Researcher: A phenylalanine in a loop is the most distinctive residue of the site on our target, a bacterial hydrogenase formation chaperone of the HypC/HybG/HupF family. The binder is an antibody Fv, numbered sequentially along each chain.

The target sequence is: MCLAVPMRLIKFEGVNGIAEIDGVKRNVNLSFIENPEIGDYLIIHAGFAIQKLDEKEAMENIRLIKEMWEMQ

The starting design is: VH: QVQLVQSGAEVKKPGSSVKVSCKASGYTFSTSVISWVRQAPGQGLEYLGIILIILDTLNYNEKFKGRVTITADKSTSTAYMELSSLRSEDTAVYYCARPEEDDEDYSLGLYVWGQGTMVTVSS VL: DVVMTQSPLSLPVTLGQPASISCRSSQSVQYFDGGSQLYWFQQRPGQSPRRLIYKASNRDSGVPDRFSGSGSGTDFTLKISRVEAEDVGVYYCMQDIFLPITFGQGTKLEIK

Structure prediction before any mutation:
Amino acid sequence: MCLAVPMRLIKFEGVNGIAEIDGVKRNVNLSFIENPEIGDYLIIHAGFAIQKLDEKEAMENIRLIKEMWEMQ
Amino acid sequence: QVQLVQSGAEVKKPGSSVKVSCKASGYTFSTSVISWVRQAPGQGLEYLGIILIILDTLNYNEKFKGRVTITADKSTSTAYMELSSLRSEDTAVYYCARPEEDDEDYSLGLYVWGQGTMVTVSS
Amino acid sequence: DVVMTQSPLSLPVTLGQPASISCRSSQSVQYFDGGSQLYWFQQRPGQSPRRLIYKASNRDSGVPDRFSGSGSGTDFTLKISRVEAEDVGVYYCMQDIFLPITFGQGTKLEIK
């Protein structure tokens, strides 16, 4: 099972955004996201944001990913 | 080498529909974003919409909303653009295009282009 | 919609001479850190468009070095240092930072 790590949108203009998780920043294209907002958690695939998660969903995904890493 | 191969030319009557196919070939089909653009004879280029093939996620140019339908068949890496209620001003070459594969440029980019599909709408 | 305005729309050039095409956007097409989402395309007669320049100044692979792009913000230029016969065609600028994607009107380059 592969869980995508959500990244938080910290800056954007038009369809160009910057998202980050744990200090790692990535460029993201927002062409498929309606009404993006700073602070949104995004699932990113091949540089495109494909889904917004609410904060609760994002934190649960982050928690599950960290648990899987610790079990190694 | 990534290629986009489009379906053949079509002649249509006003009021009908046309569906143009765009088959992508290469090694990153699941992440393909396909843009649709048209060019009327002697005119410039005009954006119709985009699709992310793997998820059928769409953005349409509002000018064509209600007449354009973009779909994809993920299993064949083929995108389709259907334009309904055709009028003579819809006579154009229709192109699909995609961004450059696997670079840090996360733009739509329109790097790879299909060969174009001429759609002629006449009585 | 972002309006992309090209000039000139018709550009007759003598072989071997330079050519210059201007593109102005109705609003900035610039990234936060100074890059611009501005592209140049060449469309030879009877062919699909071919991308020449991305992010205002970067040549795509296989594009001759006589082509160069410059500019930022709202004002951009495509230059051909020495026009060759194969350069005949229509040139378009494009932005993709705002949807819908918009193109300039095209500049038809001809050998006079």

Modeller: Every structure and every change in binding here comes from prediction, not measurement. Each step edits the incumbent, the best design so far, and is judged against it.

Researcher: Should VL Y31→H, F32→M and L99→S together be considered a gain-of-binding variant?

Modeller: No, it is predicted to lose binding. The edits replace large aromatic side chains in CDR-L1 and a hydrophobic one in CDR-L3. Neither the start nor this variant has a reliable position on the target, so contacts cannot explain the loss.

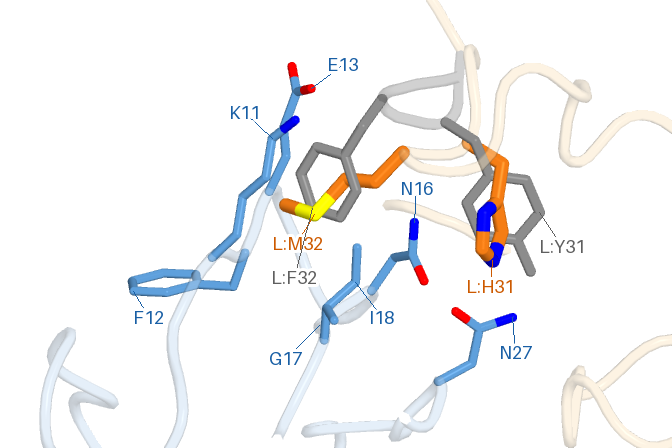
VL F32→M and Y31→H near target F12, N16, I18 and N27, with old side chains gray, new ones orange and target residues blue. The close-ups each come from a single predicted structure, whose polar contacts are dashed; the discussion ignores those that don't recur across predictions.

Researcher: Quick sanity check on VH L58→Q: gain, loss, or wash?

Modeller: A predicted wash, so the start remains the incumbent. The variant can be placed on the target, but its CDR-H2 glutamine makes no lasting contact, which may be why the added polarity matters little.

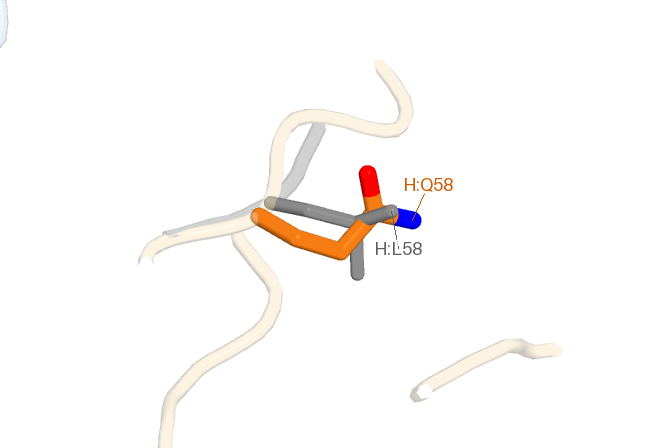
VH L58→Q, with the old binder laid onto the new pose and no target residue close enough to draw.

Researcher: Is VL I97→Y harmful or helpful to the complex?

Modeller: Neither; it is computed to be roughly neutral and is not kept. The CDR-L3 tyrosine hydrogen-bonds to target E13 and rests against E13 and N16, while its backbone bonds to that of target V15. Plausible contacts alone do not guarantee a gain.

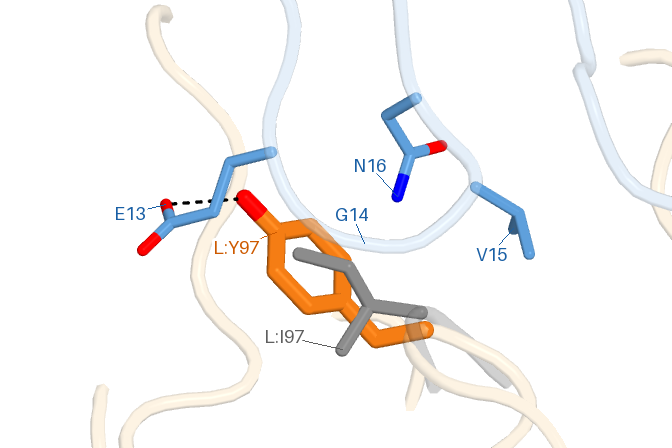
VL I97→Y beside target E13, G14, V15 and N16.

Researcher: Does combining VH V33→I and I54→R with VL I97→R cost us anything?

Modeller: Yes, predicted binding falls. CDR-H1 gains a little bulk, while CDR-H2 and CDR-L3 each trade a hydrophobic side chain for a long, positively charged one. With no trustworthy pose before or after, the cause stays open.

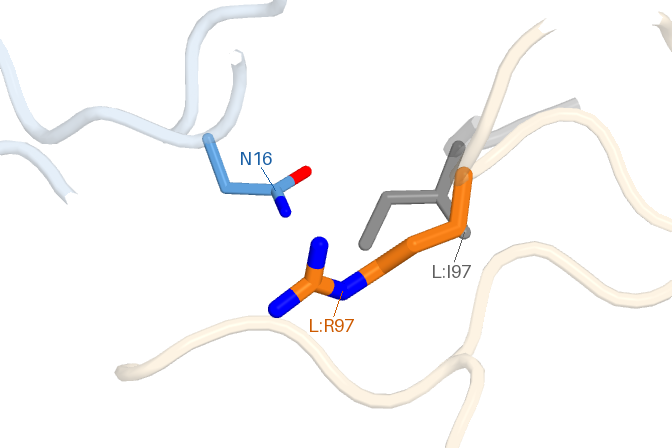
VL I97→R near target N16, with the old binder laid onto the new pose.

Researcher: What's the verdict on VH T31→A with VH I50→W?

Modeller: Unfavourable, with weaker modelled binding. CDR-H1 loses a hydroxyl and CDR-H2 takes on a bulky indole. Crowding is conceivable, but the placement is too uncertain to show it, and neither edit is tried alone.

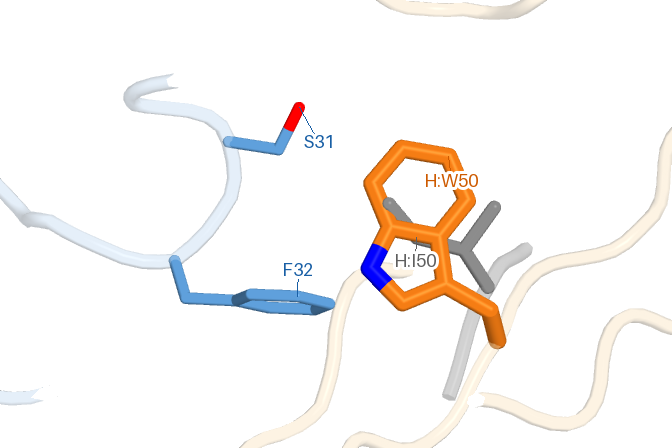
VH I50→W near target S31 and F32.

Researcher: Should VL Q37→N count as a gain of binding?

Modeller: No, predicted binding is neutral, and the start stays. This CDR-L1 edit keeps the amide on a shorter side chain. The asparagine hydrogen-bonds to target N16, but the start's uncertain pose leaves no way to tell whether glutamine does as much.

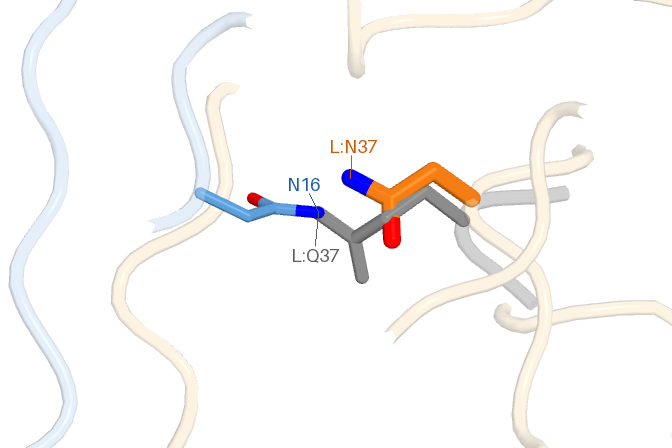
VL Q37→N beside target N16.

Researcher: Gain, loss, or wash for VL L99→N?

Modeller: A predicted loss. Asparagine is close to leucine in size but polar, which suggests that this CDR-L3 position prefers a hydrophobic side chain. That fits the earlier loss involving serine here, though neither variant offers dependable contacts to confirm it.

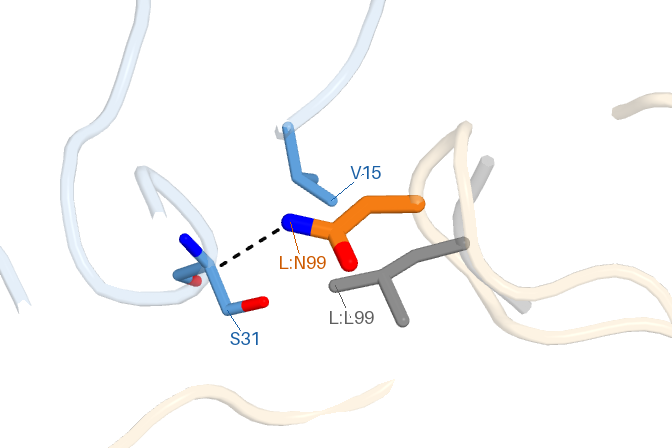
VL L99→N near target V15 and S31.

Researcher: Does VL F98→L help or harm the complex?

Modeller: It helps predicted binding, and this variant becomes the incumbent. The Fv now takes a defined position, with the CDR-L3 leucine against V15 in a target loop. A smaller aliphatic side chain may fit beside that valine more easily than a rigid ring.

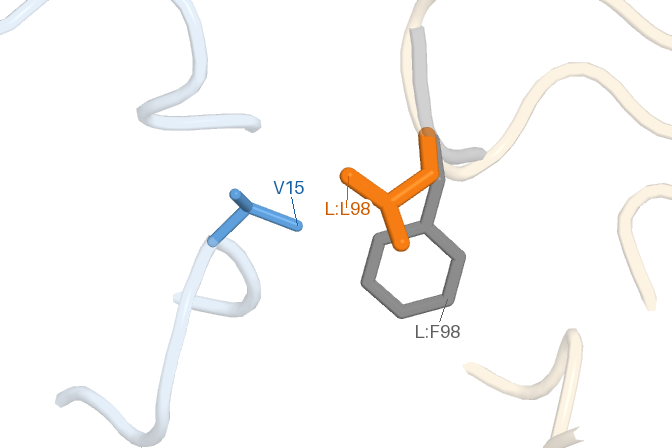
VL F98→L beside target V15, with the old binder laid onto the new pose.

Researcher: Does VH T57→W cost us any binding?

Modeller: Yes, the predicted loss is large. The incumbent's CDR-H2 threonine lies against target F32, the loop phenylalanine, and with tryptophan the complex no longer settles reliably. The likely reason is too little room for an indole there.

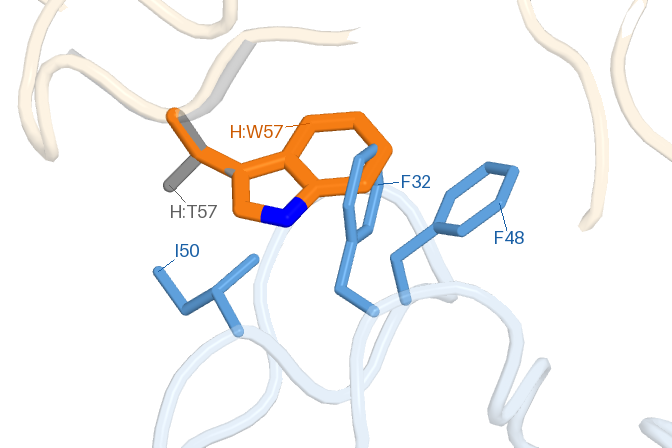
VH T57→W near target F32, F48 and I50, with the variant laid onto the earlier design's pose.

Researcher: What's the verdict on VH L55→M?

Modeller: Neutral. Computed binding is about the same, so leucine stays. Either hydrophobic side chain reaches from CDR-H2 to target I50. Elsewhere, VH L52 picks up contact with target F48 while VL Y31 loses its hydrogen bond to target N29, changes that may offset each other.

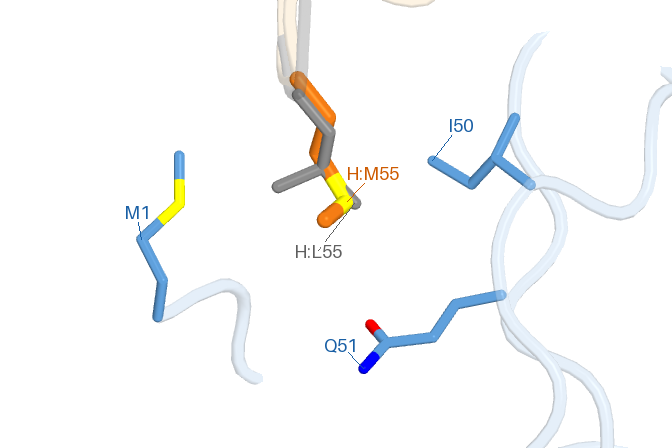
VH L55→M near target M1, I50 and Q51.

Researcher: Should VH L52→F with VL I97→F be considered a gain-of-binding variant?

Modeller: Yes, the predicted gain is large, and both edits enter the incumbent. At VH 52, leucine touches only target F32, whereas phenylalanine also reaches H45, F48 and I50. At VL 97, phenylalanine keeps the backbone hydrogen bond to target N29 and adds packing against V15 and N16. Nearby, VL Q30 gains a backbone hydrogen bond to target N16, and VL Y31 settles against target N29. The rings probably cover these surfaces more fully, but neither edit can take the credit alone.

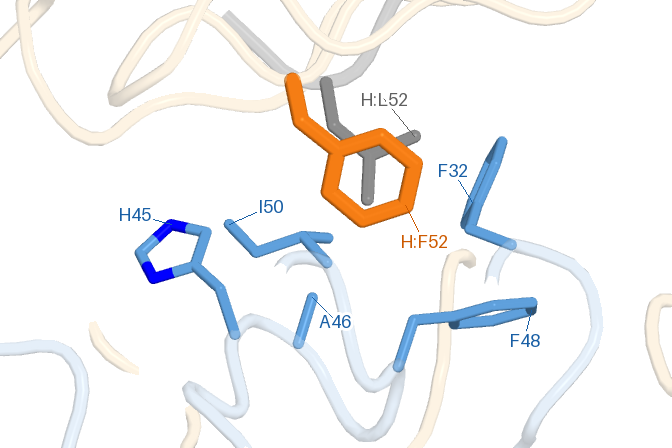
VH L52→F among target F32, H45, A46, F48 and I50.

Researcher: Quick check on VH F52→Y with VH T57→W: gain, loss, or wash?

Modeller: A large predicted loss. In the incumbent both positions meet target F32, and VH F52 spans the surrounding, largely hydrophobic patch; the variant has no reliable pose. Burying a hydroxyl could be costly, but VH T57→W is already very damaging alone, so the tyrosine's share is unknown.

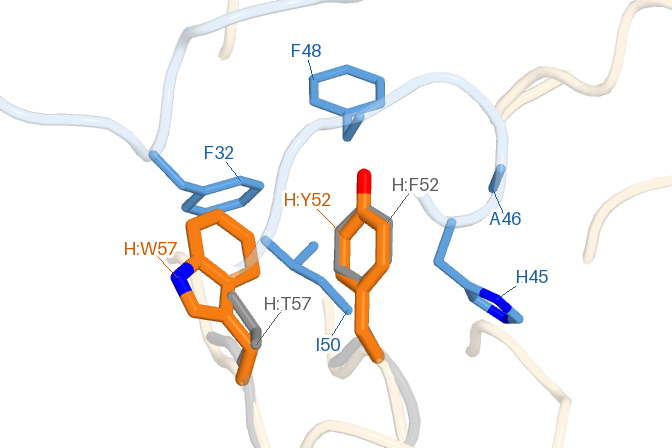
VH F52→Y and T57→W near target F32, H45, F48 and I50, with the variant laid onto the earlier design's pose.

Researcher: Are VH T31→W, VH Y106→Q and VL G35→T together harmful or helpful?

Modeller: Helpful, by prediction, and all three are carried forward. VH 31 gives up a backbone hydrogen bond to target H45, and its tryptophan finds no steady partner. In CDR-H3, glutamine lies against target G47 just as tyrosine does, while VL T35 only grazes target N27. Elsewhere, VL Y31 adds packing with target N16 and V28, and VH I54 loses touch with target H45. These mixed changes do not clearly explain the gain.

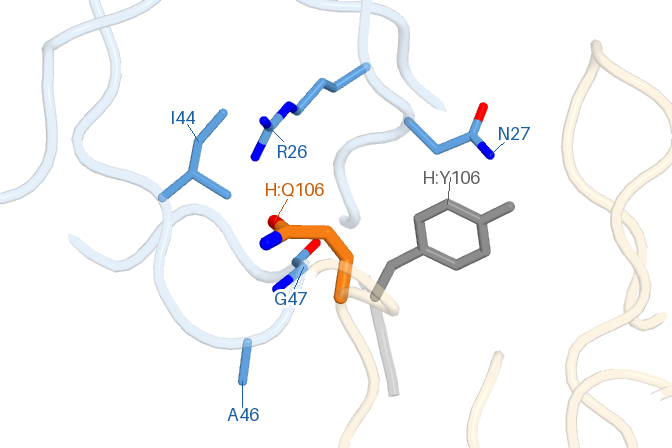
VH Y106→Q near target R26, N27, I44, A46 and G47.

Researcher: Do VH F29→V and L55→G cost us anything?

Modeller: No cost; modelled binding holds, and the incumbent stands. VH 29, in CDR-H1, has no persistent target contact with either side chain. Glycine at VH 55 gives up the leucine's packing against target I50 and Q51, which suggests that this contact contributes little.

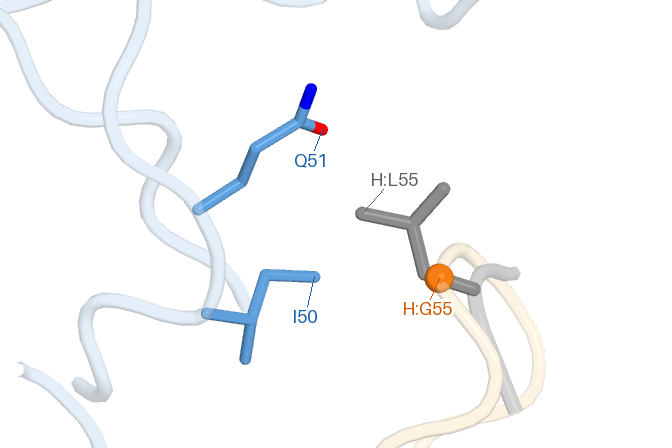
VH L55→G near target I50 and Q51.

Researcher: What's the verdict on VH S107→T?

Modeller: Neutral in the predictions, so serine stays. Its CDR-H3 backbone hydrogen-bonds to the backbone of target A46, whereas threonine merely brushes that residue. The added methyl may nudge the loop, but the bond appears dispensable.

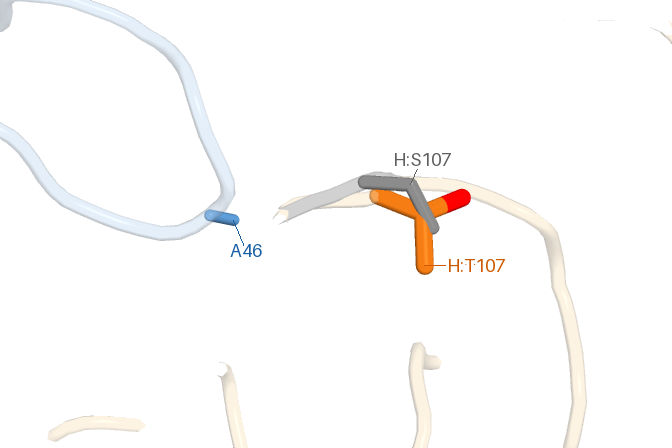
VH S107→T beside target A46.

Researcher: Is VH T57→Q a gain-of-binding edit?

Modeller: No, expected binding is about level, and it is not kept. Glutamine retains contact with target F32 but not I50, and the backbone bond between VH S107 and target A46 goes. A slim, flexible side chain seems to be accommodated where tryptophan is not.

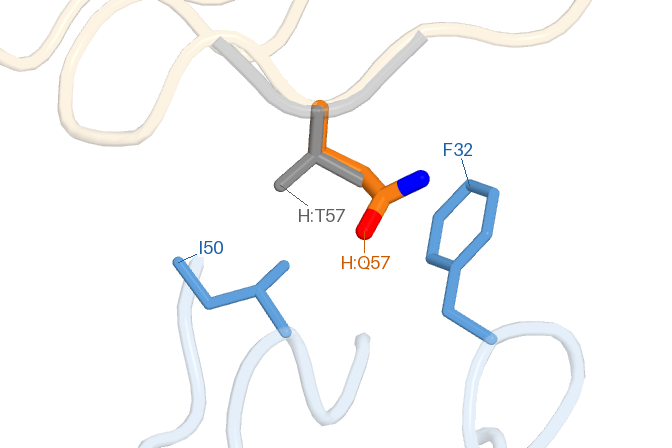
VH T57→Q near target F32 and I50.

Researcher: And VL F32→S: gain, loss, or wash?

Modeller: A predicted loss. This CDR-L1 phenylalanine lies across target K11, F12, E13, N16, G17 and I18, with a backbone hydrogen bond to N16. Serine manages only a glancing touch on I18. The backbone bonds from VL Q30 to target N16 and from VH S107 to target A46 also go, as does VH Q106's contact with target G47. The broad ring probably anchors the loop on these strands in a way a small polar side chain cannot.

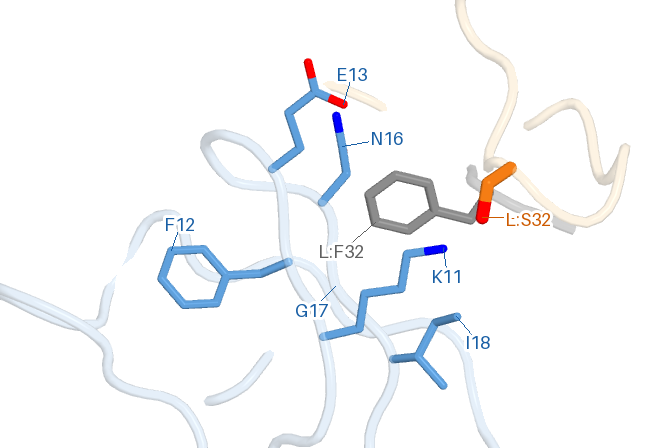
VL F32→S against target K11, F12, E13, N16, G17 and I18.

Researcher: Does VH S32→T with VL D33→M cost us anything?

Modeller: No, predicted binding holds, and the incumbent is unchanged. The CDR-H1 threonine just skims target H45. VL D33 hydrogen-bonds to target N27; methionine makes a backbone bond there and stretches along target I18, K25, R26 and N27. VL T35 also gains a bond to target N27. Against that, VH T57, Q106 and S107 lose their respective links to target I50, G47 and A46, so gains on VL may be cancelled on VH.

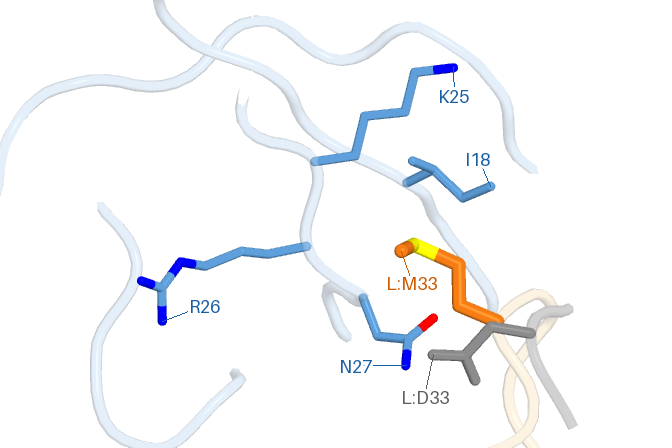
VL D33→M beside target I18, K25, R26 and N27.

Researcher: Which design ranks best overall?

Modeller: The one carrying VH T31→W, L52→F and Y106→Q with VL G35→T, I97→F and F98→L. Its predicted binding is far better than the start's, and its interface is modelled with moderate confidence.

Its sequence is: VH: QVQLVQSGAEVKKPGSSVKVSCKASGYTFSWSVISWVRQAPGQGLEYLGIIFIILDTLNYNEKFKGRVTITADKSTSTAYMELSSLRSEDTAVYYCARPEEDDEDQSLGLYVWGQGTMVTVSS VL: DVVMTQSPLSLPVTLGQPASISCRSSQSVQYFDGTSQLYWFQQRPGQSPRRLIYKASNRDSGVPDRFSGSGSGTDFTLKISRVEAEDVGVYYCMQDFLLPITFGQGTKLEIK

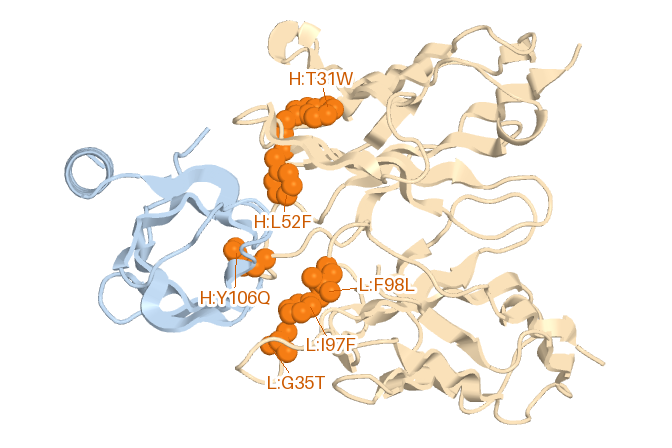
The whole final complex, with the target pale blue, the binder pale orange and side chains that differ from the start as orange spheres.

Researcher: What does this target want from a binder?

Modeller: The predictions favour aromatic and hydrophobic cover on two surfaces. On the patch formed by target F32, H45, F48 and I50, they favour phenylalanine at VH 52, leucine at VL 99 and a modest side chain, threonine or glutamine, at VH 57. Along target K11 to I18, they favour phenylalanine at VL 32 across the strands, with phenylalanine at VL 97 and the smaller leucine at VL 98 beside target V15. The support for VH F52 and VL F97 comes as a pair.

Hydrogen bonds accompany that packing, from VL Q30 and F32 to target N16, VL D33 to target N27, and VL Y31 and F97 to target N29. VH 55, 58 and 107 appear tolerant of the edits tried. The predictions argue against tryptophan at VH 57, a small polar residue at VL 32 or VL 99, and assuming that an extra contact means tighter binding.